# Mutating a nanobody against a bacterial MIP18 family-like protein

The target is a small bacterial protein with a MIP18 family-like domain. Its binding site combines largely hydrophobic helical surfaces with neighboring loops and the C-terminal tail.

Target sequence: MTREEVYQAIEKVEHPEIAATLVELGMILDISVQGQTATVAMALPTLGIPEMVQVALSDSLRQPIENLGLKMEVEFFEMTDQAKNNFFQMAQARWKGSI

Starting nanobody (VHH): EVQLVESGGGLVEAGGSLRLSCVASGLLLDIFGMAWFRQVPGQEREFVSHISWFGGSTYYADSVKGRFTISRDNAKNAMYLQMNELKPDDTAVYYCAARGIFGFSVRDEGYYAFWGQGTQVTVSS

Modelled complex:
Amino acid sequence: MTREEVYQAIEKVEHPEIAATLVELGMILDISVQGQTATVAMALPTLGIPEMVQVALSDSLRQPIENLGLKMEVEFFEMTDQAKNNFFQMAQARWKGSI
Amino acid sequence: EVQLVESGGGLVEAGGSLRLSCVASGLLLDIFGMAWFRQVPGQEREFVSHISWFGGSTYYADSVKGRFTISRDNAKNAMYLQMNELKPDDTAVYYCAARGIFGFSVRDEGYYAFWGQGTQVTVSS
């Protein structure tokens, strides 16, 4: 499996509260594939992330990646200031409501 | 170094009003969703109200709807809870909490990263 195939598998995953994909929101920084493992680098607008949030974010990508026969790993990073600005502008413009 | 500090609790007669405040330091609230939770000793923490990071969306537990109003003032780095028509059942420690925008239930305390230490509200009959 290539990096591009993993990207195509996750590019349609949407944010539950914003009418946008995680990719459109700038939340997917990089994908690497080594052996049977895909590692996704996720950018987040803040790093104060309880374990429940980390698990839930990982789970949002798990099924499409495992359907490719890969194990998934996720690394979390804080967005740059410009990425945060873009994220919140899009979040406000496309807000669907909290759940 | 992040600190959320609640104030405005106290003793009030049933039917009365209180206004709770939550002020943050070490954290700019304008990128966080904010909530109030409350807890009676020996019971689970209960969701009270939530306000979105931009202030345009508010949510209330059914038990407080129509009586409580959540608001925020990002210029003062603060959030508020106006509590009217207070009942003895509203007696609890009230906590403010902050979370990022990750798309999970606003009612679930497990998704909130930062918490205040609480302020006591006691409603006498």

Numbering runs sequentially along each chain rather than following an antibody scheme. Of the nanobody's binding loops, CDR1 starts against target Thr46 and Phe88, while CDR2 covers the target from Phe88 to Ser98. CDR3 reaches target His15, Glu17 and the patch around Val53.

Each step mutates the incumbent, the best design so far. All structures and outcomes, whether gains, losses or ties, are computed rather than measured.

## Step 1: Tryptophan 53 to phenylalanine, valine 106 to tyrosine

Q: What comes of a smaller ring in CDR2 and a new ring in CDR3?

A: The variant is predicted to bind far worse. In the incumbent, Trp53 rests on target Phe88, Ala91 and Gln92, while Val106 grazes target Glu17, Ser98 and Ile99. The variant has no reliable modelled pose, so contacts cannot show which mutation is responsible.

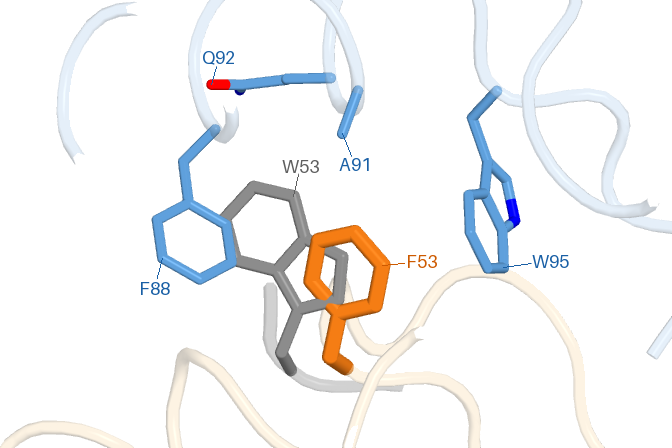
Tryptophan 53 (gray) to phenylalanine (orange), with target Phe88, Ala91, Gln92 and Trp95 in blue. Dashes in these pictures mark polar contacts in a single prediction; the text goes by what most predictions agree on, which may be fewer bonds.

## Step 2: Isoleucine 31 to tyrosine, phenylalanine 32 to tyrosine

Q: How do neighboring tyrosines fare in CDR1?

A: The pair outperforms the starting design in silico and is carried forward. Position 31 still contacts target Phe88, and position 32 target Thr46. Elsewhere, binder Arg99 gains a salt bridge to target Glu17. An aromatic partner may suit the target's phenylalanine, but neither mutation can be credited alone.

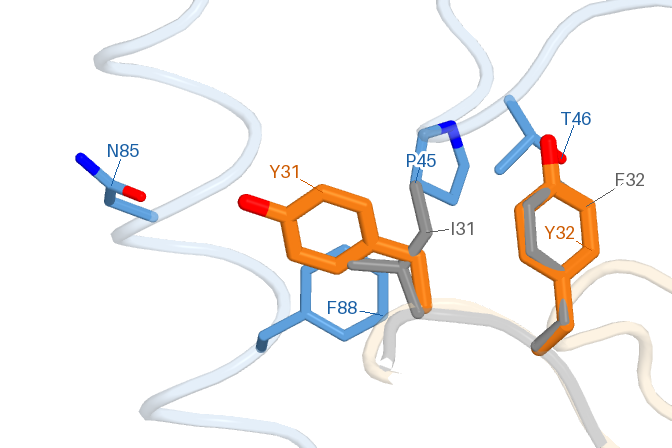
Tyrosines replacing Ile31 and Phe32, near target Pro45, Thr46, Asn85 and Phe88.

## Step 3: Tryptophan 53 to leucine, phenylalanine 104 to isoleucine

Q: What happens when branched side chains replace rings in CDR2 and CDR3?

A: The result is inferior by the score. Leu53 keeps target Phe88 and Trp95 but gives up Ala91 and Gln92, which binder Phe54 picks up. Ile104 meets target Ala56 as the phenylalanine does. The smaller side chains may fill the interface less completely.

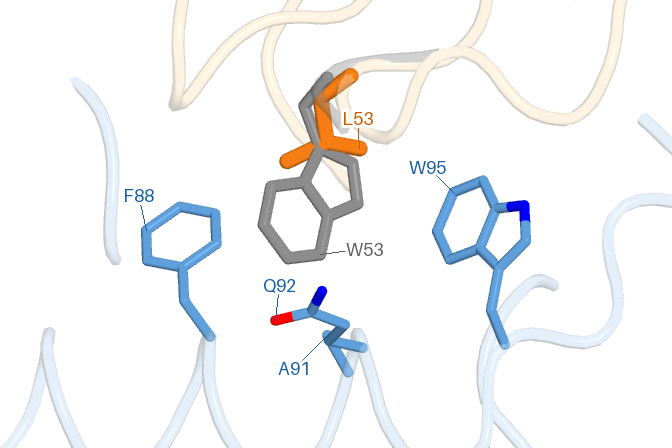
Tryptophan 53 to leucine, beside target Phe88, Ala91, Gln92 and Trp95.

## Step 4: Isoleucine 101 to histidine, phenylalanine 102 to isoleucine

Q: How does CDR3 respond to a polar ring followed by a branched side chain?

A: The variant underperforms badly in silico and cannot be placed with confidence. The incumbent's Ile101 lies against target Phe87, Phe88 and Trp95, and its Phe102 against target Val53 and Leu57. Histidine may be too polar for that aromatic cluster, though losing the neighboring ring could also matter.

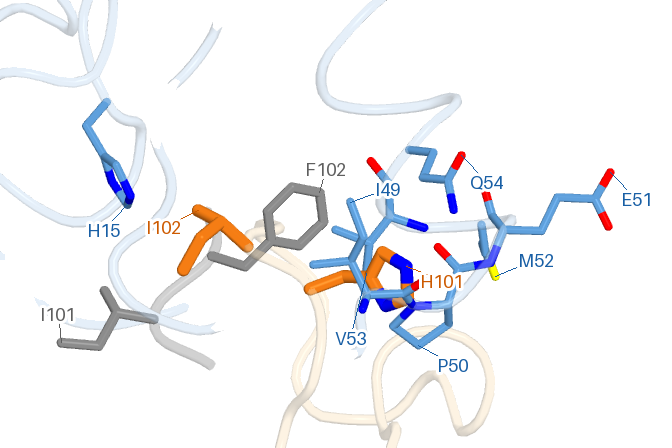
His101 and Ile102 substitutions overlaid on the earlier pose, near target His15, Ile49 and Val53.

## Step 5: Tyrosine 59 to glycine, tyrosine 111 to leucine

Q: What follows from replacing tyrosines in CDR2 and CDR3?

A: Predicted binding is much worse, and no dependable pose emerges. In the incumbent, Tyr59 leans on target Ser98 and hydrogen bonds to its backbone, while Tyr111 covers target Met52 and Val53. Glycine has no side chain for the first job, and leucine offers less surface for the second, so either could contribute.

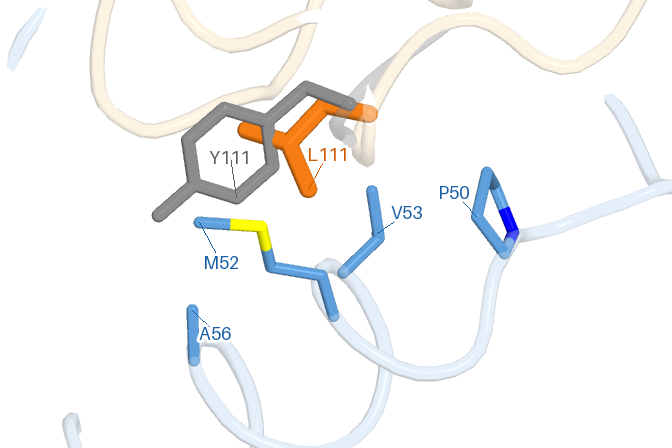
Tyrosine 111 to leucine, overlaid on the earlier pose near target Pro50, Met52 and Val53.

## Step 6: Tyrosine 32 to methionine, serine 52 to tyrosine

Q: What if CDR1 loses a ring and CDR2 gains one?

A: This design is far inferior by the score, and its placement is uncertain. The incumbent's Tyr32 sits on target Thr46, while its Ser52 only brushes target Trp95. A tyrosine may be too bulky at position 52, but the methionine's effect cannot be separated out.

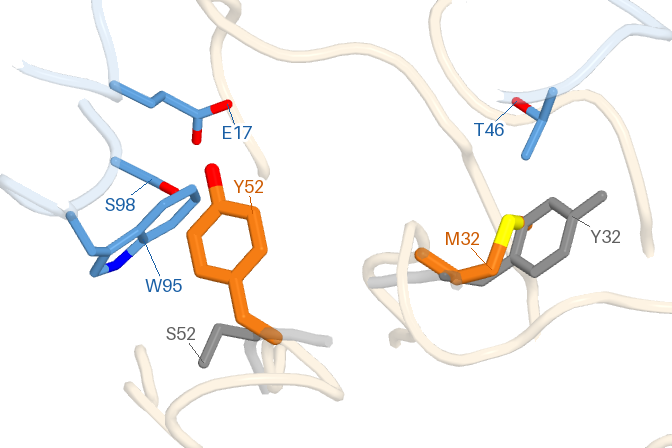
Met32 and Tyr52 substitutions overlaid on the earlier pose, with target Thr46, Trp95 and Ser98.

## Step 7: Tyrosine 31 to aspartate, isoleucine 101 to alanine, phenylalanine 114 to tyrosine

Q: How does a charge in CDR1 combine with these CDR3 mutations?

A: The combination is predicted to bind far worse, with no trustworthy pose. In the incumbent, Tyr31 and Ile101 both contact target Phe88, and Phe114 skims target Leu47. Aspartate and alanine plausibly leave the target's aromatic cluster poorly covered.

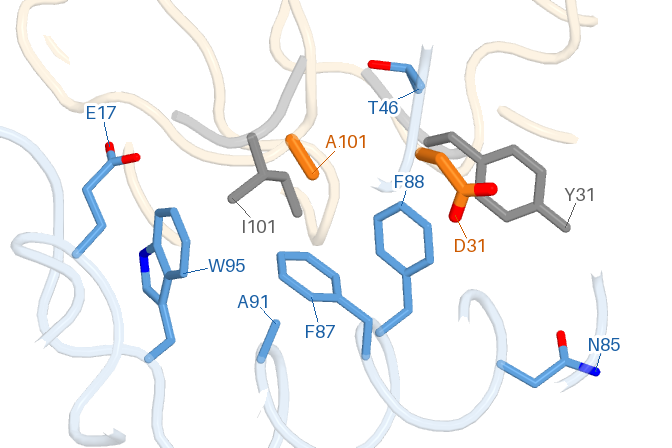
Asp31 and Ala101 substitutions overlaid on the earlier pose, with target Phe87, Phe88 and Trp95.

## Step 8: Tyrosine 32 to asparagine, phenylalanine 54 to leucine, tyrosine 112 to glutamine

Q: What is the effect of exchanging an aromatic residue in each loop?

A: In silico, the variant underperforms by a wide margin. The incumbent's Tyr32 meets target Thr46, its Phe54 meets target Trp95, and its Tyr112 lightly touches target Pro50. Lost ring surface is a possible cause, but there is no reliable pose to check.

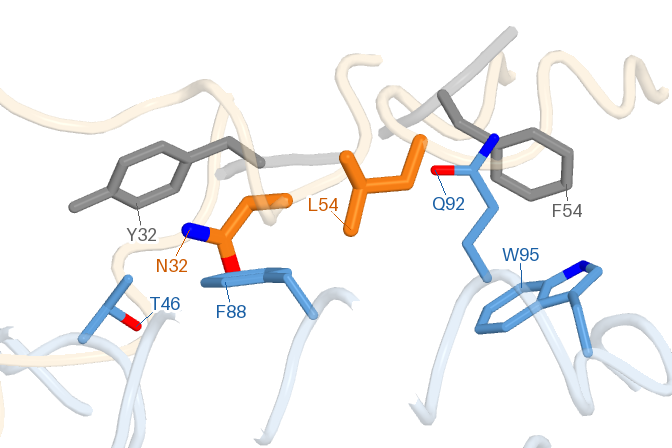
Asn32 and Leu54 substitutions overlaid on the earlier pose, with target Thr46, Gln92 and Trp95.

## Step 9: Phenylalanine 102 to leucine

Q: What does leucine alone do at this CDR3 position?

A: It is about level by the score, so the incumbent keeps Phe102. Leucine holds the contact with target Val53 and loses the one with Leu57. Here, hydrophobic bulk seems to serve without a ring.

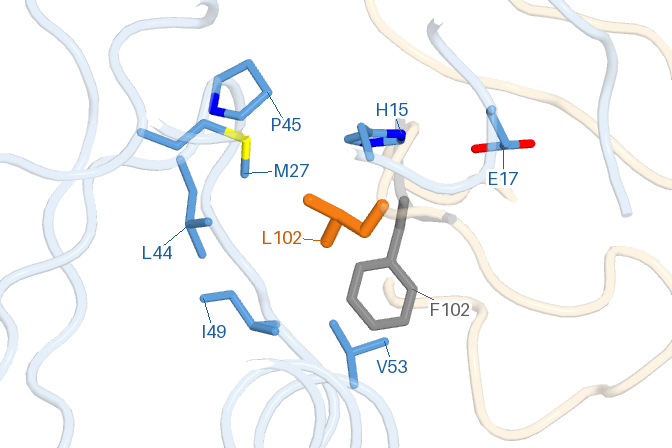
Phenylalanine 102 to leucine, among target Met27, Leu44, Ile49 and Val53.

## Step 10: Serine 52 to asparagine, valine 106 to isoleucine

Q: How do slightly larger side chains fare at marginal CDR2 and CDR3 contacts?

A: The design is predicted to bind better and becomes the incumbent. Asn52 settles against target Trp95, which serine hardly reaches. Ile106 turns valine's glancing contacts into packing on target Ser98 and a backbone-to-backbone hydrogen bond with target Ile99. Binder Phe54 also gains target Gln92, while binder Ile101 loses target Phe87. Together, the mutations appear to fit the target's tail more closely.

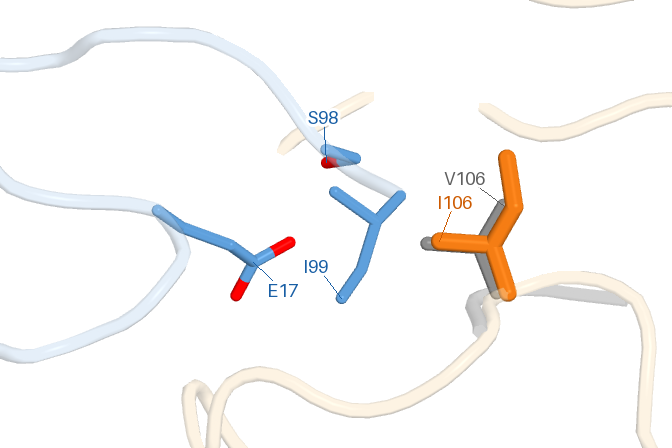
Valine 106 to isoleucine, beside target Glu17, Ser98 and Ile99.

## Step 11: Asparagine 52 to valine, phenylalanine 54 to glutamate, alanine 113 to isoleucine

Q: What happens when CDR2 takes a branch and a charge, and CDR3 more bulk?

A: The variant is far inferior by the score. Val52 retains target Trp95, but Glu54 gives up the ring's contacts with target Gln92 and Trp95 and finds no steady partner. Ile113 only grazes target Gly48 and Pro50, where alanine fits closely. These losses seem to outweigh gains elsewhere, including a hydrogen bond from binder Tyr31 to target Asn85.

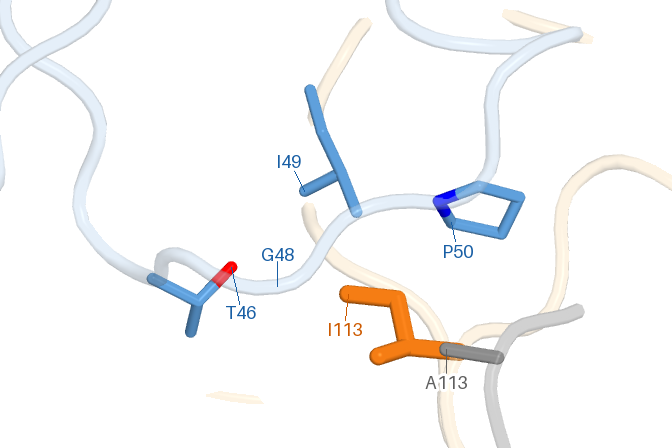
Alanine 113 to isoleucine, beside target Thr46, Gly48, Ile49 and Pro50.

## Step 12: Tyrosine 32 to phenylalanine, alanine 113 to serine

Q: What comes of removing a hydroxyl in CDR1 and adding one in CDR3?

A: Predicted binding is far worse. Phe32 keeps target Thr46, and binder Ile101 regains target Phe87. Ser113 trades packing on target Gly48 and Pro50 for a hydrogen bond to that glycine's backbone. The bond may not repay the cost of stripping water from serine, but the contacts do not fully explain so large a drop.

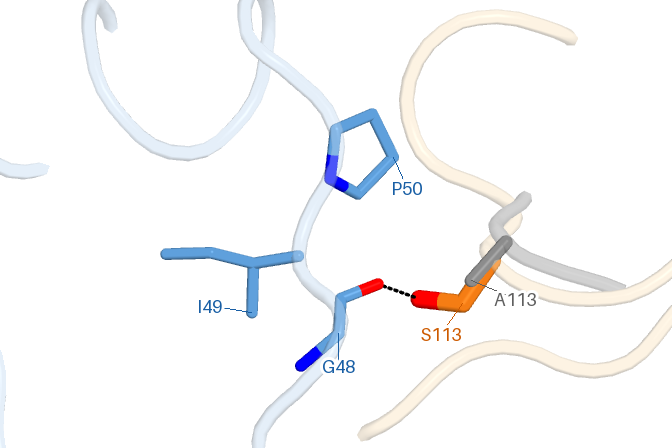
Alanine 113 to serine, beside target Gly48, Ile49 and Pro50.

## Step 13: Tyrosine 32 to phenylalanine, isoleucine 101 to arginine

Q: How does the same CDR1 mutation fare with a positive charge in CDR3?

A: The pair underperforms heavily in silico, leaving the pose unresolved. The incumbent's Tyr32 contacts target Thr46. Its Ile101 nestles against target Phe88 and Trp95 and makes a backbone hydrogen bond to target His15. A long, charged arginine is probably hard to bury there, although Phe32 may share the blame.

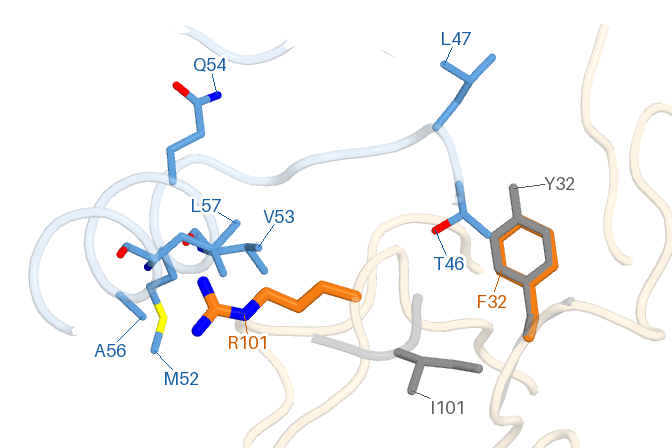
Phe32 and Arg101 substitutions overlaid on the earlier pose, with target Thr46, Val53 and Leu57.

## Step 14: Glycine 100 to alanine, glycine 103 to serine, tyrosine 112 to aspartate

Q: What if CDR3 glycines gain side chains and a tyrosine becomes acidic?

A: By the score, the design is greatly inferior, and it has no convincing pose. In the incumbent, the Gly103 backbone hydrogen bonds to target Glu17, while Gly100 and Tyr112 just reach target Thr46 and Pro50, respectively. The loop may need glycine's backbone freedom, or the new charge may interfere.

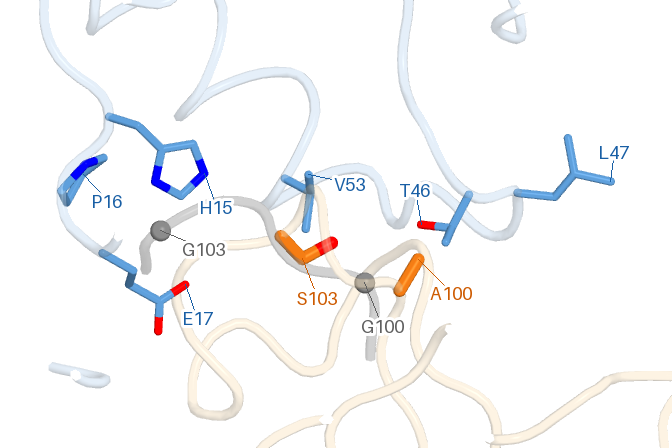
Ala100 and Ser103 substitutions overlaid on the earlier pose, with target His15, Glu17 and Thr46.

## Step 15: Tryptophan 53 to leucine, isoleucine 101 to proline, aspartate 108 to asparagine

Q: How does leucine in CDR2 combine with proline and a neutral amide in CDR3?

A: The design is predicted to bind far better, and all three mutations enter the incumbent. Pro101 keeps the backbone hydrogen bond to target His15 and the contact with Phe88, exchanging target Trp95 for Pro45, Thr46 and Phe87. Next door, binder Phe102 gains target Met27 and Pro45.

Other contacts weaken. Leu53 drops target Ala91 and Gln92, Asn108 mostly withdraws from target Met52, and binder Gly103 loses its bond to target Glu17. Repacking around the proline may drive the gain, but this step alone cannot establish that.

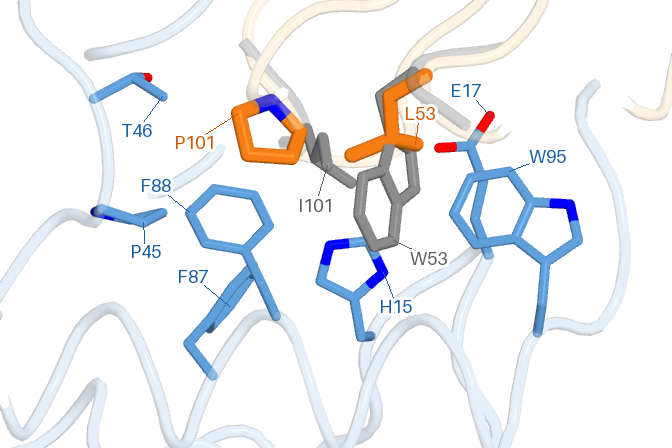
Leu53 and Pro101 substitutions, with target His15, Pro45, Phe87, Phe88 and Trp95.

## Step 16: Proline 101 to isoleucine

Q: What happens when only this CDR3 position reverts?

A: The revertant is far inferior by the score, so proline stays. Isoleucine recovers target Trp95 but loses Pro45 and Thr46, and binder Phe102 loses target Met27. The restored bond from binder Gly103 to target Glu17 does not compensate. This isolates proline's benefit in this design, perhaps because its ring both packs well and restrains the loop.

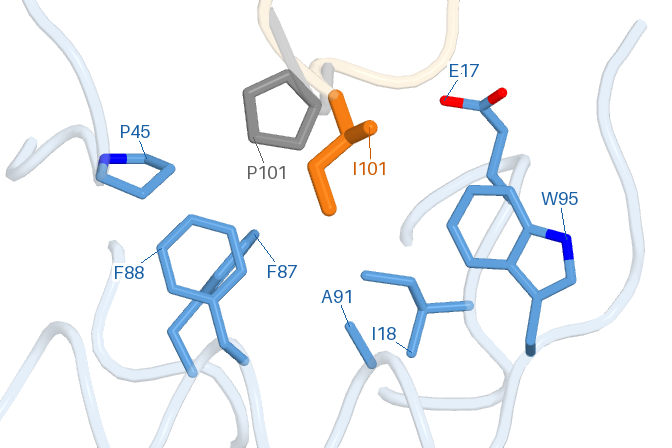
Proline 101 to isoleucine, among target Pro45, Phe87, Phe88 and Trp95.

## Step 17: Leucine 53 to phenylalanine

Q: How does a ring compare with leucine at this CDR2 position?

A: Phenylalanine outperforms leucine in silico and is kept. It retains target Phe88 and Trp95 and adds Ala91 and Gln92, suggesting that a broad ring covers this helix better. Binder Phe54 releases target Ala91, while binder Ser57 and Ile106 gain hydrogen bonds to target Trp95 and Ile99, respectively. In hindsight, Tyr106 is the likelier problem in step 1, although the surrounding sequence differs.

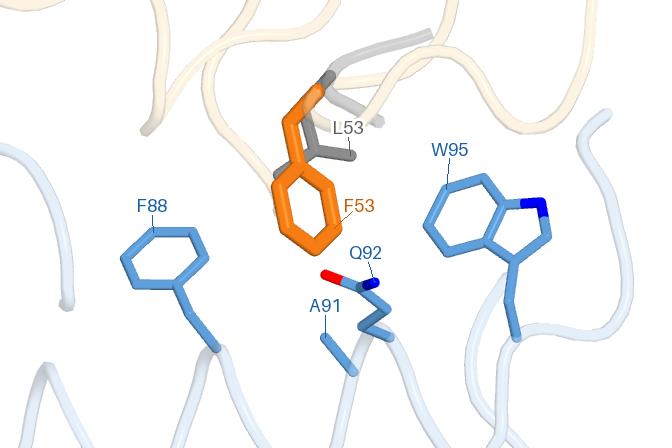
Leucine 53 to phenylalanine, beside target Phe88, Ala91, Gln92 and Trp95.

## What this target wants from a binder

The step 17 design is the best overall and is predicted to bind far better than the start, with a confidently modelled interface. Its new residues are Tyr31, Tyr32, Asn52, Phe53, Pro101, Ile106 and Asn108.

Final sequence: EVQLVESGGGLVEAGGSLRLSCVASGLLLDYYGMAWFRQVPGQEREFVSHINFFGGSTYYADSVKGRFTISRDNAKNAMYLQMNELKPDDTAVYYCAARGPFGFSIRNEGYYAFWGQGTQVTVSS

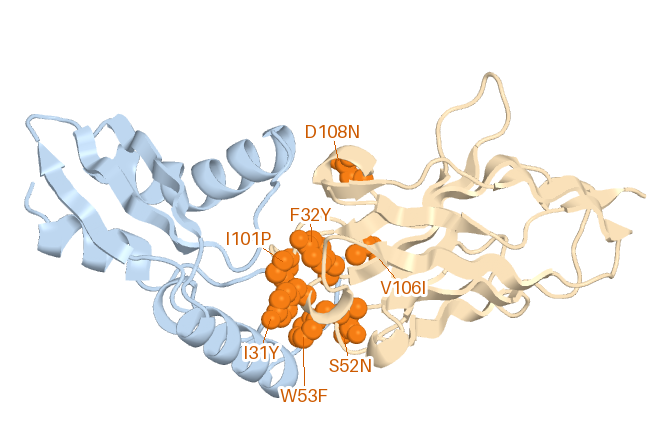
The final complex, with the target pale blue, the binder pale orange and side chains that differ from the start as orange spheres.

The predictions favor close hydrophobic coverage of target Phe87, Phe88 and Trp95. The clearest evidence is for binder proline over isoleucine at 101 and phenylalanine over leucine at 53, flanked by rings at 31 and 54. Binder Phe102, Phe104 and Tyr111 cover the patch around target Val53, with leucine about equivalent at 102 where tested.

Polar contacts surround this core. Binder Arg99 pairs with target Glu17, the backbone at binder position 101 bonds to target His15, and binder Ser57, Tyr59 and Ile106 hydrogen bond to the target's tail. The binder's Tyr31 with Tyr32, and Asn52 with Ile106, are supported only as pairs.

The cautions come from combined mutations and are less certain. The predictions favor keeping glycines at binder positions 100 and 103 and alanine at 113. They lean against stripping interface rings, placing charges at 31 or 54, putting polar side chains at 101, and adding bulky rings at 52 or 106.